# A nanobody against a Roseobacteraceae CIA30 domain

The target is a Roseobacteraceae protein containing an NADH:ubiquinone oxidoreductase intermediate-associated protein 30 (CIA30) domain: MGLAARRASFAVKARTAMQIDFQTPDDWRFISDQVMGGVSTGGVDFHGTGGRHFATLVGDVSTENNGGFIQIRRDVDGLPAGATAMVLTVRGNGAAYKVHLRTRQSERPWHYFAASFDAPAEWTDITLPLADFAPNKDHLQAPVRPTEVRSIGIVAYGADYHANLDIAGIVLR

The starting binder is a nanobody: EVQLVESGGGVVQPGGSLRLSCVASRITYRDNLMAWYRQTPGNQRDWLATIDYDGYAFYADSVKGRFTVSRDNAKNTVYLQMNSLRPEDTALYYCRDGWTQYWGQGTLVTVSS

The predicted pose of the binder on its target:
Amino acid sequence: MGLAARRASFAVKARTAMQIDFQTPDDWRFISDQVMGGVSTGGVDFHGTGGRHFATLVGDVSTENNGGFIQIRRDVDGLPAGATAMVLTVRGNGAAYKVHLRTRQSERPWHYFAASFDAPAEWTDITLPLADFAPNKDHLQAPVRPTEVRSIGIVAYGADYHANLDIAGIVLR
Amino acid sequence: EVQLVESGGGVVQPGGSLRLSCVASRITYRDNLMAWYRQTPGNQRDWLATIDYDGYAFYADSVKGRFTVSRDNAKNTVYLQMNSLRPEDTALYYCRDGWTQYWGQGTLVTVSS
């Protein structure tokens, strides 16, 4: 390993803004609409097969009783100030899922900015520009300001369907 | 990791009042939601009310106007104030948070003459 190669490797690492993995299950909490009277069921499992760590969000989403979600969520203390996109490494059952961002403008847990993605059968990197995250309440001022983000949710939401989503990483760039 | 303990149940006459408590071992997230449910034998658990960390609450139609949920975050405690109790309110009452996938033992409320 030459000195030049080590410098190049270091420079590439220094340009990576923020990486979130799924090696630490305690960073994530599973939440269902049952806390709000819903009847969706499911859970999360964490895996480390073949050198790849990922979480599996699985369950049956039901819109009965004004419900309609299962999710996993983690706290963050802001995203990098220069971040413009969130890149997810996912696979799943071909259904649509969402990322919900709560910020310091989110006065209630159900106030968020959201963007949607589909989960193809094979591991795929999906780019969600931060500018595409839409607020669900008038007091939330788009675009999302990265440093104001306080939690990230990976959500199966809004319809009756079976959720089956693996997620191995989130990169902010 | 969060444990929830319900208390305050008992026997009360129709028209009476009772206050239930739910003590959590800890509340570690500002977006925490706490909910109350009740269950009669042979039936599913019925959702009654939910309260967020800041005290915003909402209710099932069957108890709106009679039941009030509140919380004291310094004590990690959520309360259910039940007024104008009726015999059909007789049930085991449970609290739950977004972290708990399991139900506790509950606290029994009996409304009878």
């Amino acid at each position: 390993m030459g000195l030049a190669a080590r410098r190049a490797s270091f420079a590439v690492k220094a340009r990576t803004a923020m990486q979130i993995d799924f090696q630490t299950p305690d960073d994530w909490r599973f939440i269902s609409d049952q806390v709000m009277g819903g009847v969706s069921t499911g859970g999360v499992d964490f895996h480390g097969t073949g050198g790849r760590h990922f979480a599996t969000l699985v369950g049956d989403v039901s819109t009965e009783n004004n419900g309609g979600f299962i999710q996993i969520r983690r706290d963050v203390d802001g995203l990098p100030a220069g971040a413009t996109a969130m890149v997810l490494t996912v696979r799943g059952n071909g259904a649509a899922y969402k990322v919900h961002l709560r910020t310091r403008q989110s006065e209630r847990p159900w106030h968020y900015f959201a963007a949607s993605f589909d989960a193809p059968a094979e591991w795929t990197d999906i780019t969600l520009p931060l500018a595409d995250f839409a607020p669900n309440k008038d007091h939330l001022q788009a675009p999302v300001r990265p440093t104001e983000v306080r939690s990230i949710g990976i959500v199966a939401y809004g319809a009756d369907y079976h959720a089956n989503l693996d997620i191995a990483g989130i990169v902010l760039r | 990791e969060v444990q929830l303990v319900e208390s305050g149940g008992g026997v009360v006459q129709p028209g009476g009042s009772l206050r239930l408590s739910c003590v959590a071992s800890r509340i570690t997230y500002r977006d925490n939601l706490m909910a109350w449910y009740r269950q009669t034998p042979g039936n599913q658990r019925d959702w009654l009310a939910t309260i967020d960390y800041d005290g915003y609450a909402f209710y099932a139609d069957s108890v709106k106007g009679r039941f009030t949920v509140s919380r004291d975050n310094a004590k990690n405690t959520v309360y259910l104030q039940m007024n104008s109790l009726r015999p059909e309110d007789t049930a085991l009452y449970y609290c739950r948070d977004g972290w708990t996938q399991y139900w506790g033992q509950g606290t029994l409320v009996t409304v009878s003459s």

The site centers on a helical turn, target Q34 to M36. It is flanked by a strand carrying target R29 to S32 and a loop carrying target R108, P109 and W110. All structures and effects here come from computer prediction, with nothing measured in the lab.

Numbering is sequential along each chain, without antibody conventions. Mutations are always in the binder, and the other chain's residues are labelled "target".

## CDR1, CDR3 and the target's strand

The first mutant changes Y to G at position 29 and D to H at position 31, both in CDR1. Y29 lies against target R29, while D31 forms salt bridges with target R29 and R102 and touches target P109. The mutant is predicted to bind worse and cannot be placed reliably, so the starting design stays. Losing both a ring and a negative charge beside arginines probably contributes.

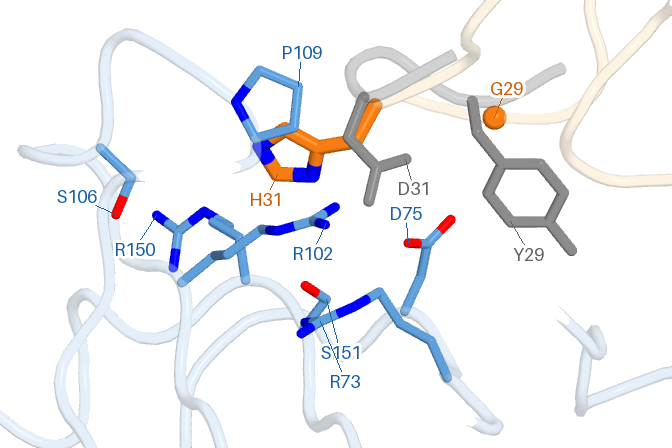
D to H at position 31 and Y to G at position 29 near target R73, D75, R102 and P109, with old side chains gray, new ones orange and target residues blue. Throughout, dashed lines are the polar contacts of just the one model drawn; the discussion ignores those that don't recur across predictions.

Next come N to D at position 32, which has no stable target contact, and W to Y at position 99, where the CDR3 tryptophan rests on target R29. This is a predicted gain and becomes the best design so far. D32 still makes no lasting contact, but Y99 reaches target I31 as well as R29, and G98 gains a backbone hydrogen bond to target S32. The smaller ring may let CDR3 settle closer, though the added charge could also help.

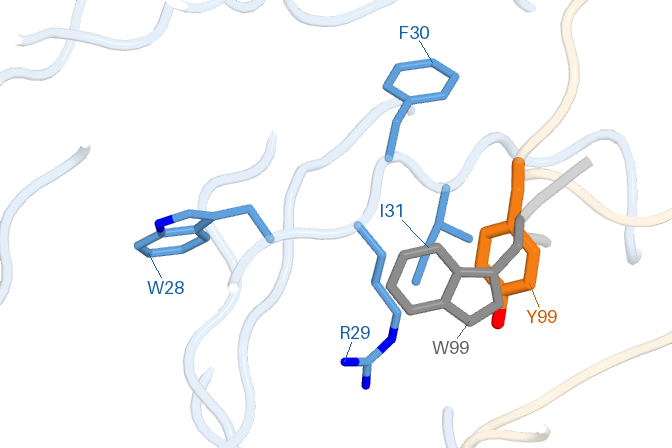
W to Y at position 99, beside target W28 to I31.

Y to Q at position 29 replaces the ring against target R29, and A to Y at position 35 enlarges a residue touching target V35. A large predicted loss follows, with no dependable binding mode. Tyrosine may be too bulky for the space alanine occupies.

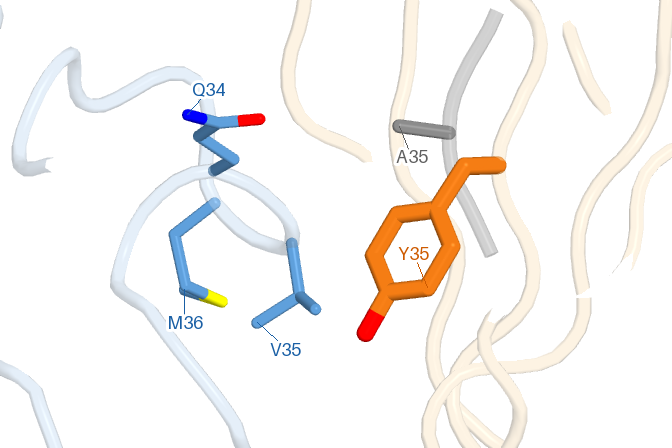
A to Y at position 35, beside target Q34, V35 and M36.

Another mutant combines Y to V at position 29, D to F at position 31 and Y to F at position 99. Both tyrosines touch target R29, and D31 now pairs with target R29, R73 and R102. It is predicted to bind far worse, and its placement is uncertain. Phenylalanine cannot replace those salt bridges, which is one plausible cause.

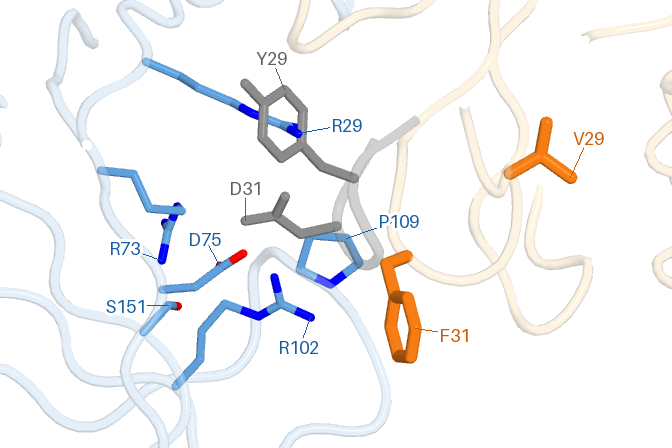
D to F at position 31 and Y to V at position 29, near target R29, R73 and R102.

## Around the helical turn

F to K at position 58 alters a CDR2 contact with target M36 and W110, while D to M at position 97 alters a residue that only grazes target V35. The predicted loss is large, and no convincing complex emerges. A charged lysine probably suits that hydrophobic patch poorly.

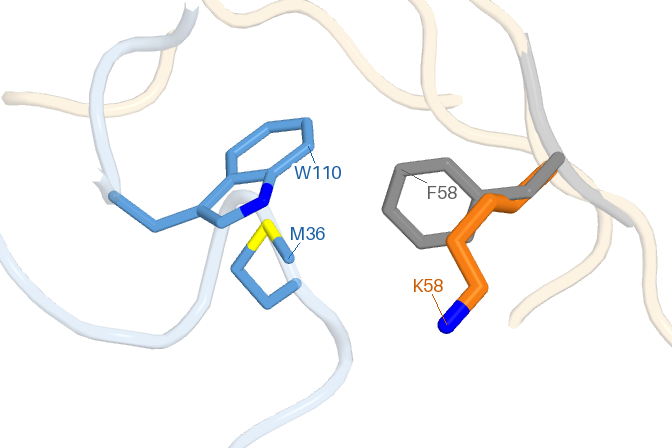
F to K at position 58 near target M36 and W110, overlaid on the earlier design's pose.

L to D at position 33 comes with G to S at position 98. L33 nestles against target V35, M36 and P109, and G98 makes the backbone bond to target S32. Predicted binding is far worse, without a trustworthy orientation. Burying a carboxylate is usually costly, and serine might also crowd the backbone pairing.

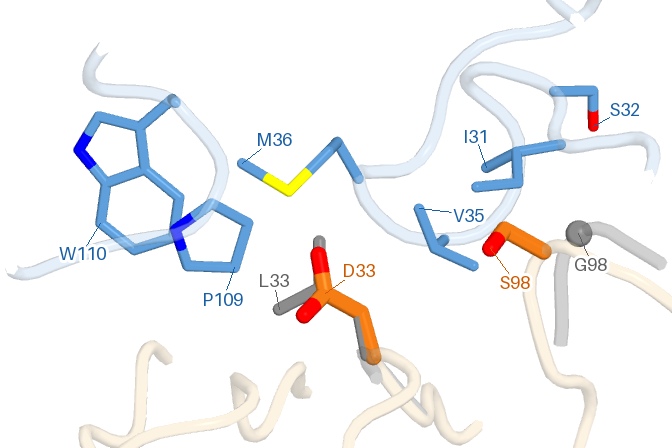
G to S at position 98 and L to D at position 33 near target S32, V35, M36 and P109, overlaid on the earlier pose.

## CDR2 and the target's loop

The next mutations are D to R at position 54, F to M at position 58 and Y to L at position 99. The original residues contact target R108, target M36 and W110, and target R29 and I31, respectively. Together they bring a large predicted loss and an unresolved binding mode. Swapping a salt bridge for facing positive charges is a likely contributor.

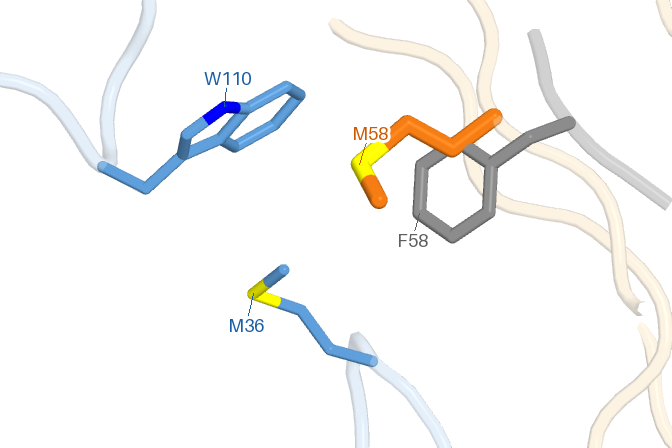
F to M at position 58, beside target M36 and W110.

F to K at position 58, beside target M36 and W110, is now paired with Y to W at position 99, beside target R29 and I31. This mutant is predicted to bind far worse and has no reliable placement. The starting design accommodates W99, so suspicion falls mainly on the lysine.

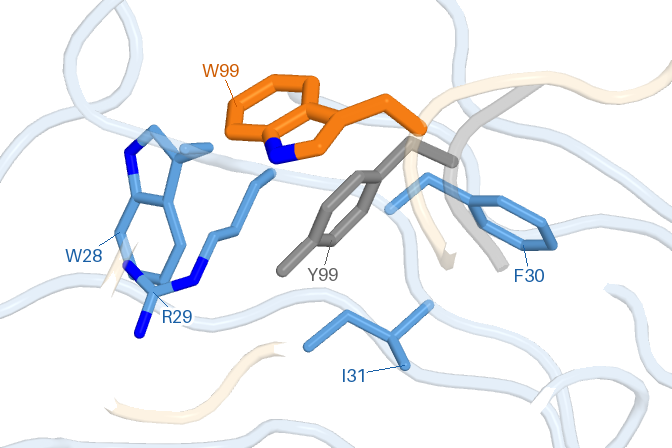
Y to W at position 99 near target W28 to I31, overlaid on the earlier pose.

D to E at position 52 lengthens a salt-bridge partner of target R108, and Y to M at position 99 removes the ring against target R29 and I31. The result is a large predicted loss with uncertain geometry. Since the charge is preserved, side-chain shape at either position may be responsible.

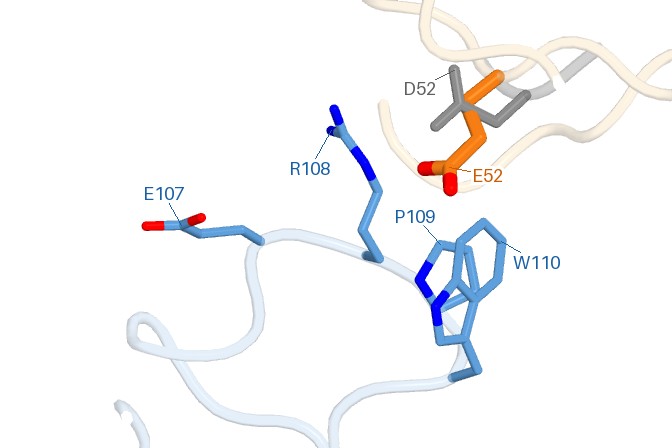
D to E at position 52, beside target E107 to W110.

L to V at position 33 shortens the contact with target V35, M36 and P109, and Y to Q at position 56 replaces a ring lying against target R108 and W110. The pair is predicted to bind far worse, with no credible docking. Both mutations shed nonpolar surface that probably helps hold the loop.

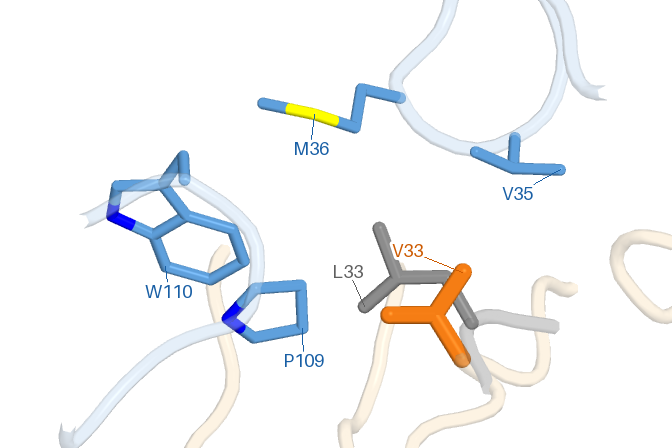
L to V at position 33, near target V35, M36, P109 and W110.

## Target Q34 and its surroundings

Y to F at position 29, against target R29, accompanies R to K at position 96, whose arginine hydrogen-bonds to target Q34. Conservative as they are, they give a large predicted loss and an ill-defined complex. The known contacts offer no clear explanation.

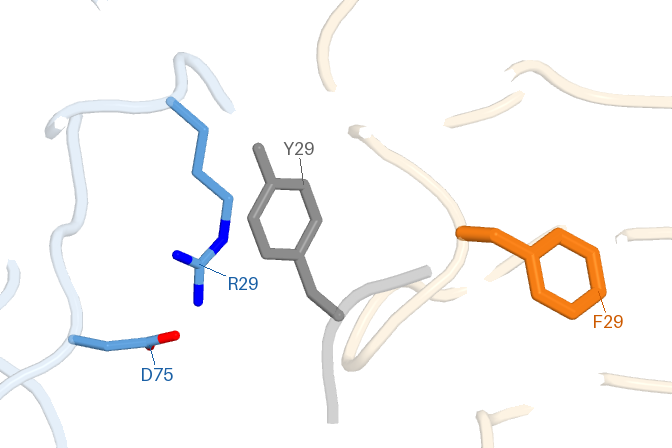
Y to F at position 29 near target R29 and D75, overlaid on the earlier pose.

R to K at position 96, the partner of target Q34, is then combined with F to M at position 58, against target M36 and W110. The mutant is predicted to bind far better and becomes the best design so far. Both new residues keep their predecessors' contacts, Q101 gains a contact with target T41, and Y99 leaves target R29. Flexible methionine may fit the patch more closely, though neither mutation is tested alone. Both appeared in earlier predicted losses, so a poor combination need not condemn each member.

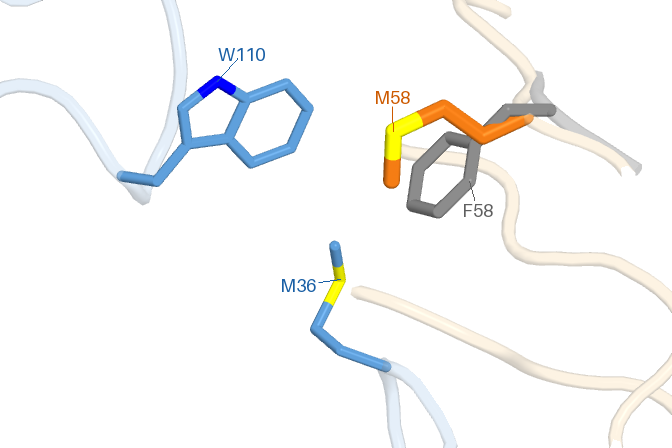
F to M at position 58, next to target M36 and W110.

## The surface around target P109 and W110

D to V at position 52 removes a salt bridge to target R108, and M to F at position 58 restores the ring against target M36 and W110. Here the predicted loss is large. V52 touches target P109 and W110, F58 keeps the same partners, and D32 pairs with target R29. However, L33 loses target W110 and Y99 loses target I31, suggesting a less favorable seating.

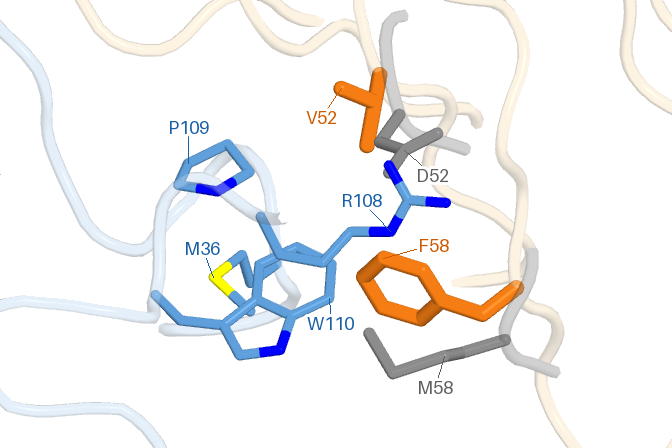
D to V at position 52 and M to F at position 58, near target M36 and R108 to W110.

D to V at position 52, again replacing the partner of target R108, joins T to I at position 28 and L to M at position 33. T28 has no persistent contact, while L33 touches target V35, M36, P109 and W110. This is a predicted gain, and all three mutations enter the best design so far. I28 makes no stable contact, M33 keeps leucine's partners, and V52 meets target P109 and W110. Nonpolar packing apparently can replace this salt bridge, at least alongside M33 and M58.

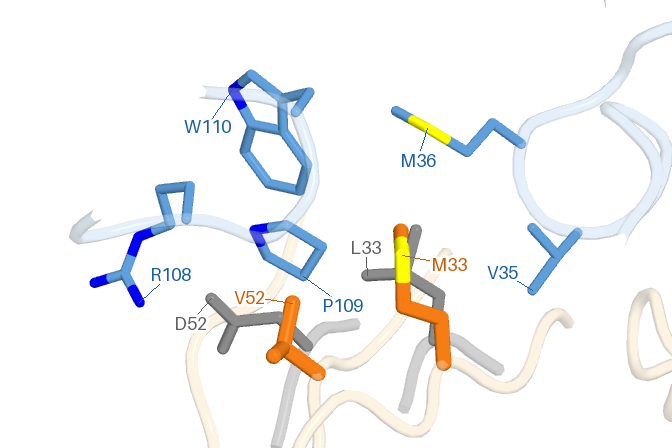
L to M at position 33 and D to V at position 52, near target V35, M36 and R108 to W110.

## Across the strand, turn and loop

The next mutant changes Y to G at position 29, T to S at position 50 and Y to R at position 99. The old residues contact target R29, the backbone of target V35 and target I31, respectively. It is predicted to bind worse. S50 keeps the hydrogen bond, but G29 has no lasting contact, R99 only brushes target R29 and F30, and Q101 leaves target T41. New salt bridges, from D31 to target R102 and D32 to target R29, apparently fail to offset the lost packing.

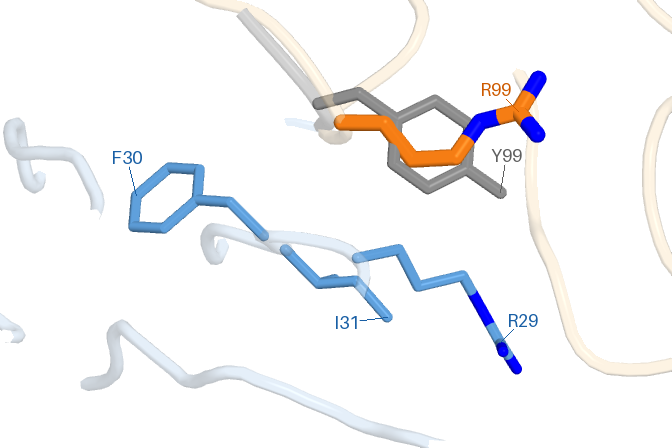
Y to R at position 99, near target R29, F30 and I31.

M to L at position 33 and V to D at position 52 revert residues touching target P109 and W110, while Y to I at position 99 replaces the ring on target I31. Predicted binding falls sharply. L33 keeps methionine's partners and D52 regains target R108, but I99 contacts target R29 instead, and Q101 loses target Q34 and T41. Since L33 and D52 served in an earlier best design, I99 is a strong suspect.

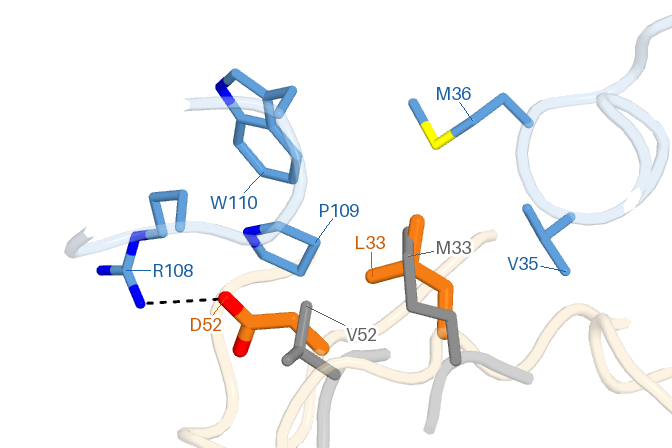
M to L at position 33 and V to D at position 52, near target V35, M36 and R108 to W110.

M to S at position 58 shrinks the contact with target M36 and W110, and G to S at position 98 adds a side chain at the backbone bond to target S32. The mutant is predicted to bind far worse and cannot be positioned reliably. Serine probably leaves the hydrophobic patch uncovered and may also strain CDR3.

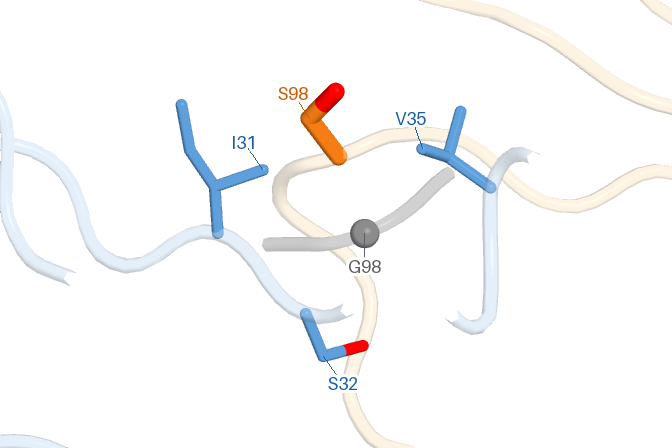
G to S at position 98 near target I31, S32 and V35, overlaid on the earlier pose.

## What the target wants

The best design overall carries I28, D32, M33, V52, M58, K96 and Y99. It has a confidently modelled interface and is predicted to bind far better than the start: EVQLVESGGGVVQPGGSLRLSCVASRIIYRDDMMAWYRQTPGNQRDWLATIVYDGYAMYADSVKGRFTVSRDNAKNTVYLQMNSLRPEDTALYYCKDGYTQYWGQGTLVTVSS

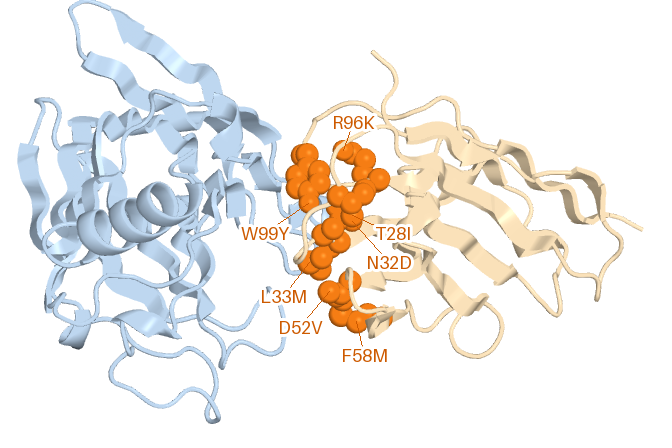
The final complex, with the target pale blue, the binder pale orange and side chains that differ from the start as orange spheres.

The predictions favor a hydrophobic cover over target V35, M36, P109 and W110, supplied by M33, V52 and M58 together with small A35 and aromatic W47 and Y56. Y37 and T50 hydrogen-bond to the backbone in and around the turn.

At the edges, they favor acids facing arginines: D31 with target R29 and R73, despite nearby target D75, and D54 with target R108. Along the strand, they favor Y29 against target R29, G98 for backbone pairing with target S32, and Y99 against target I31. Q101 links target Q34 and T41.

The mutations to avoid are those that put charged or small polar residues at positions 33 and 58, add bulk at 35 or 98, remove the acids at 31 and 54, or replace the tyrosines at 29, 56 and 99. Every mutant changes several residues at once, so these preferences remain inferences from combinations.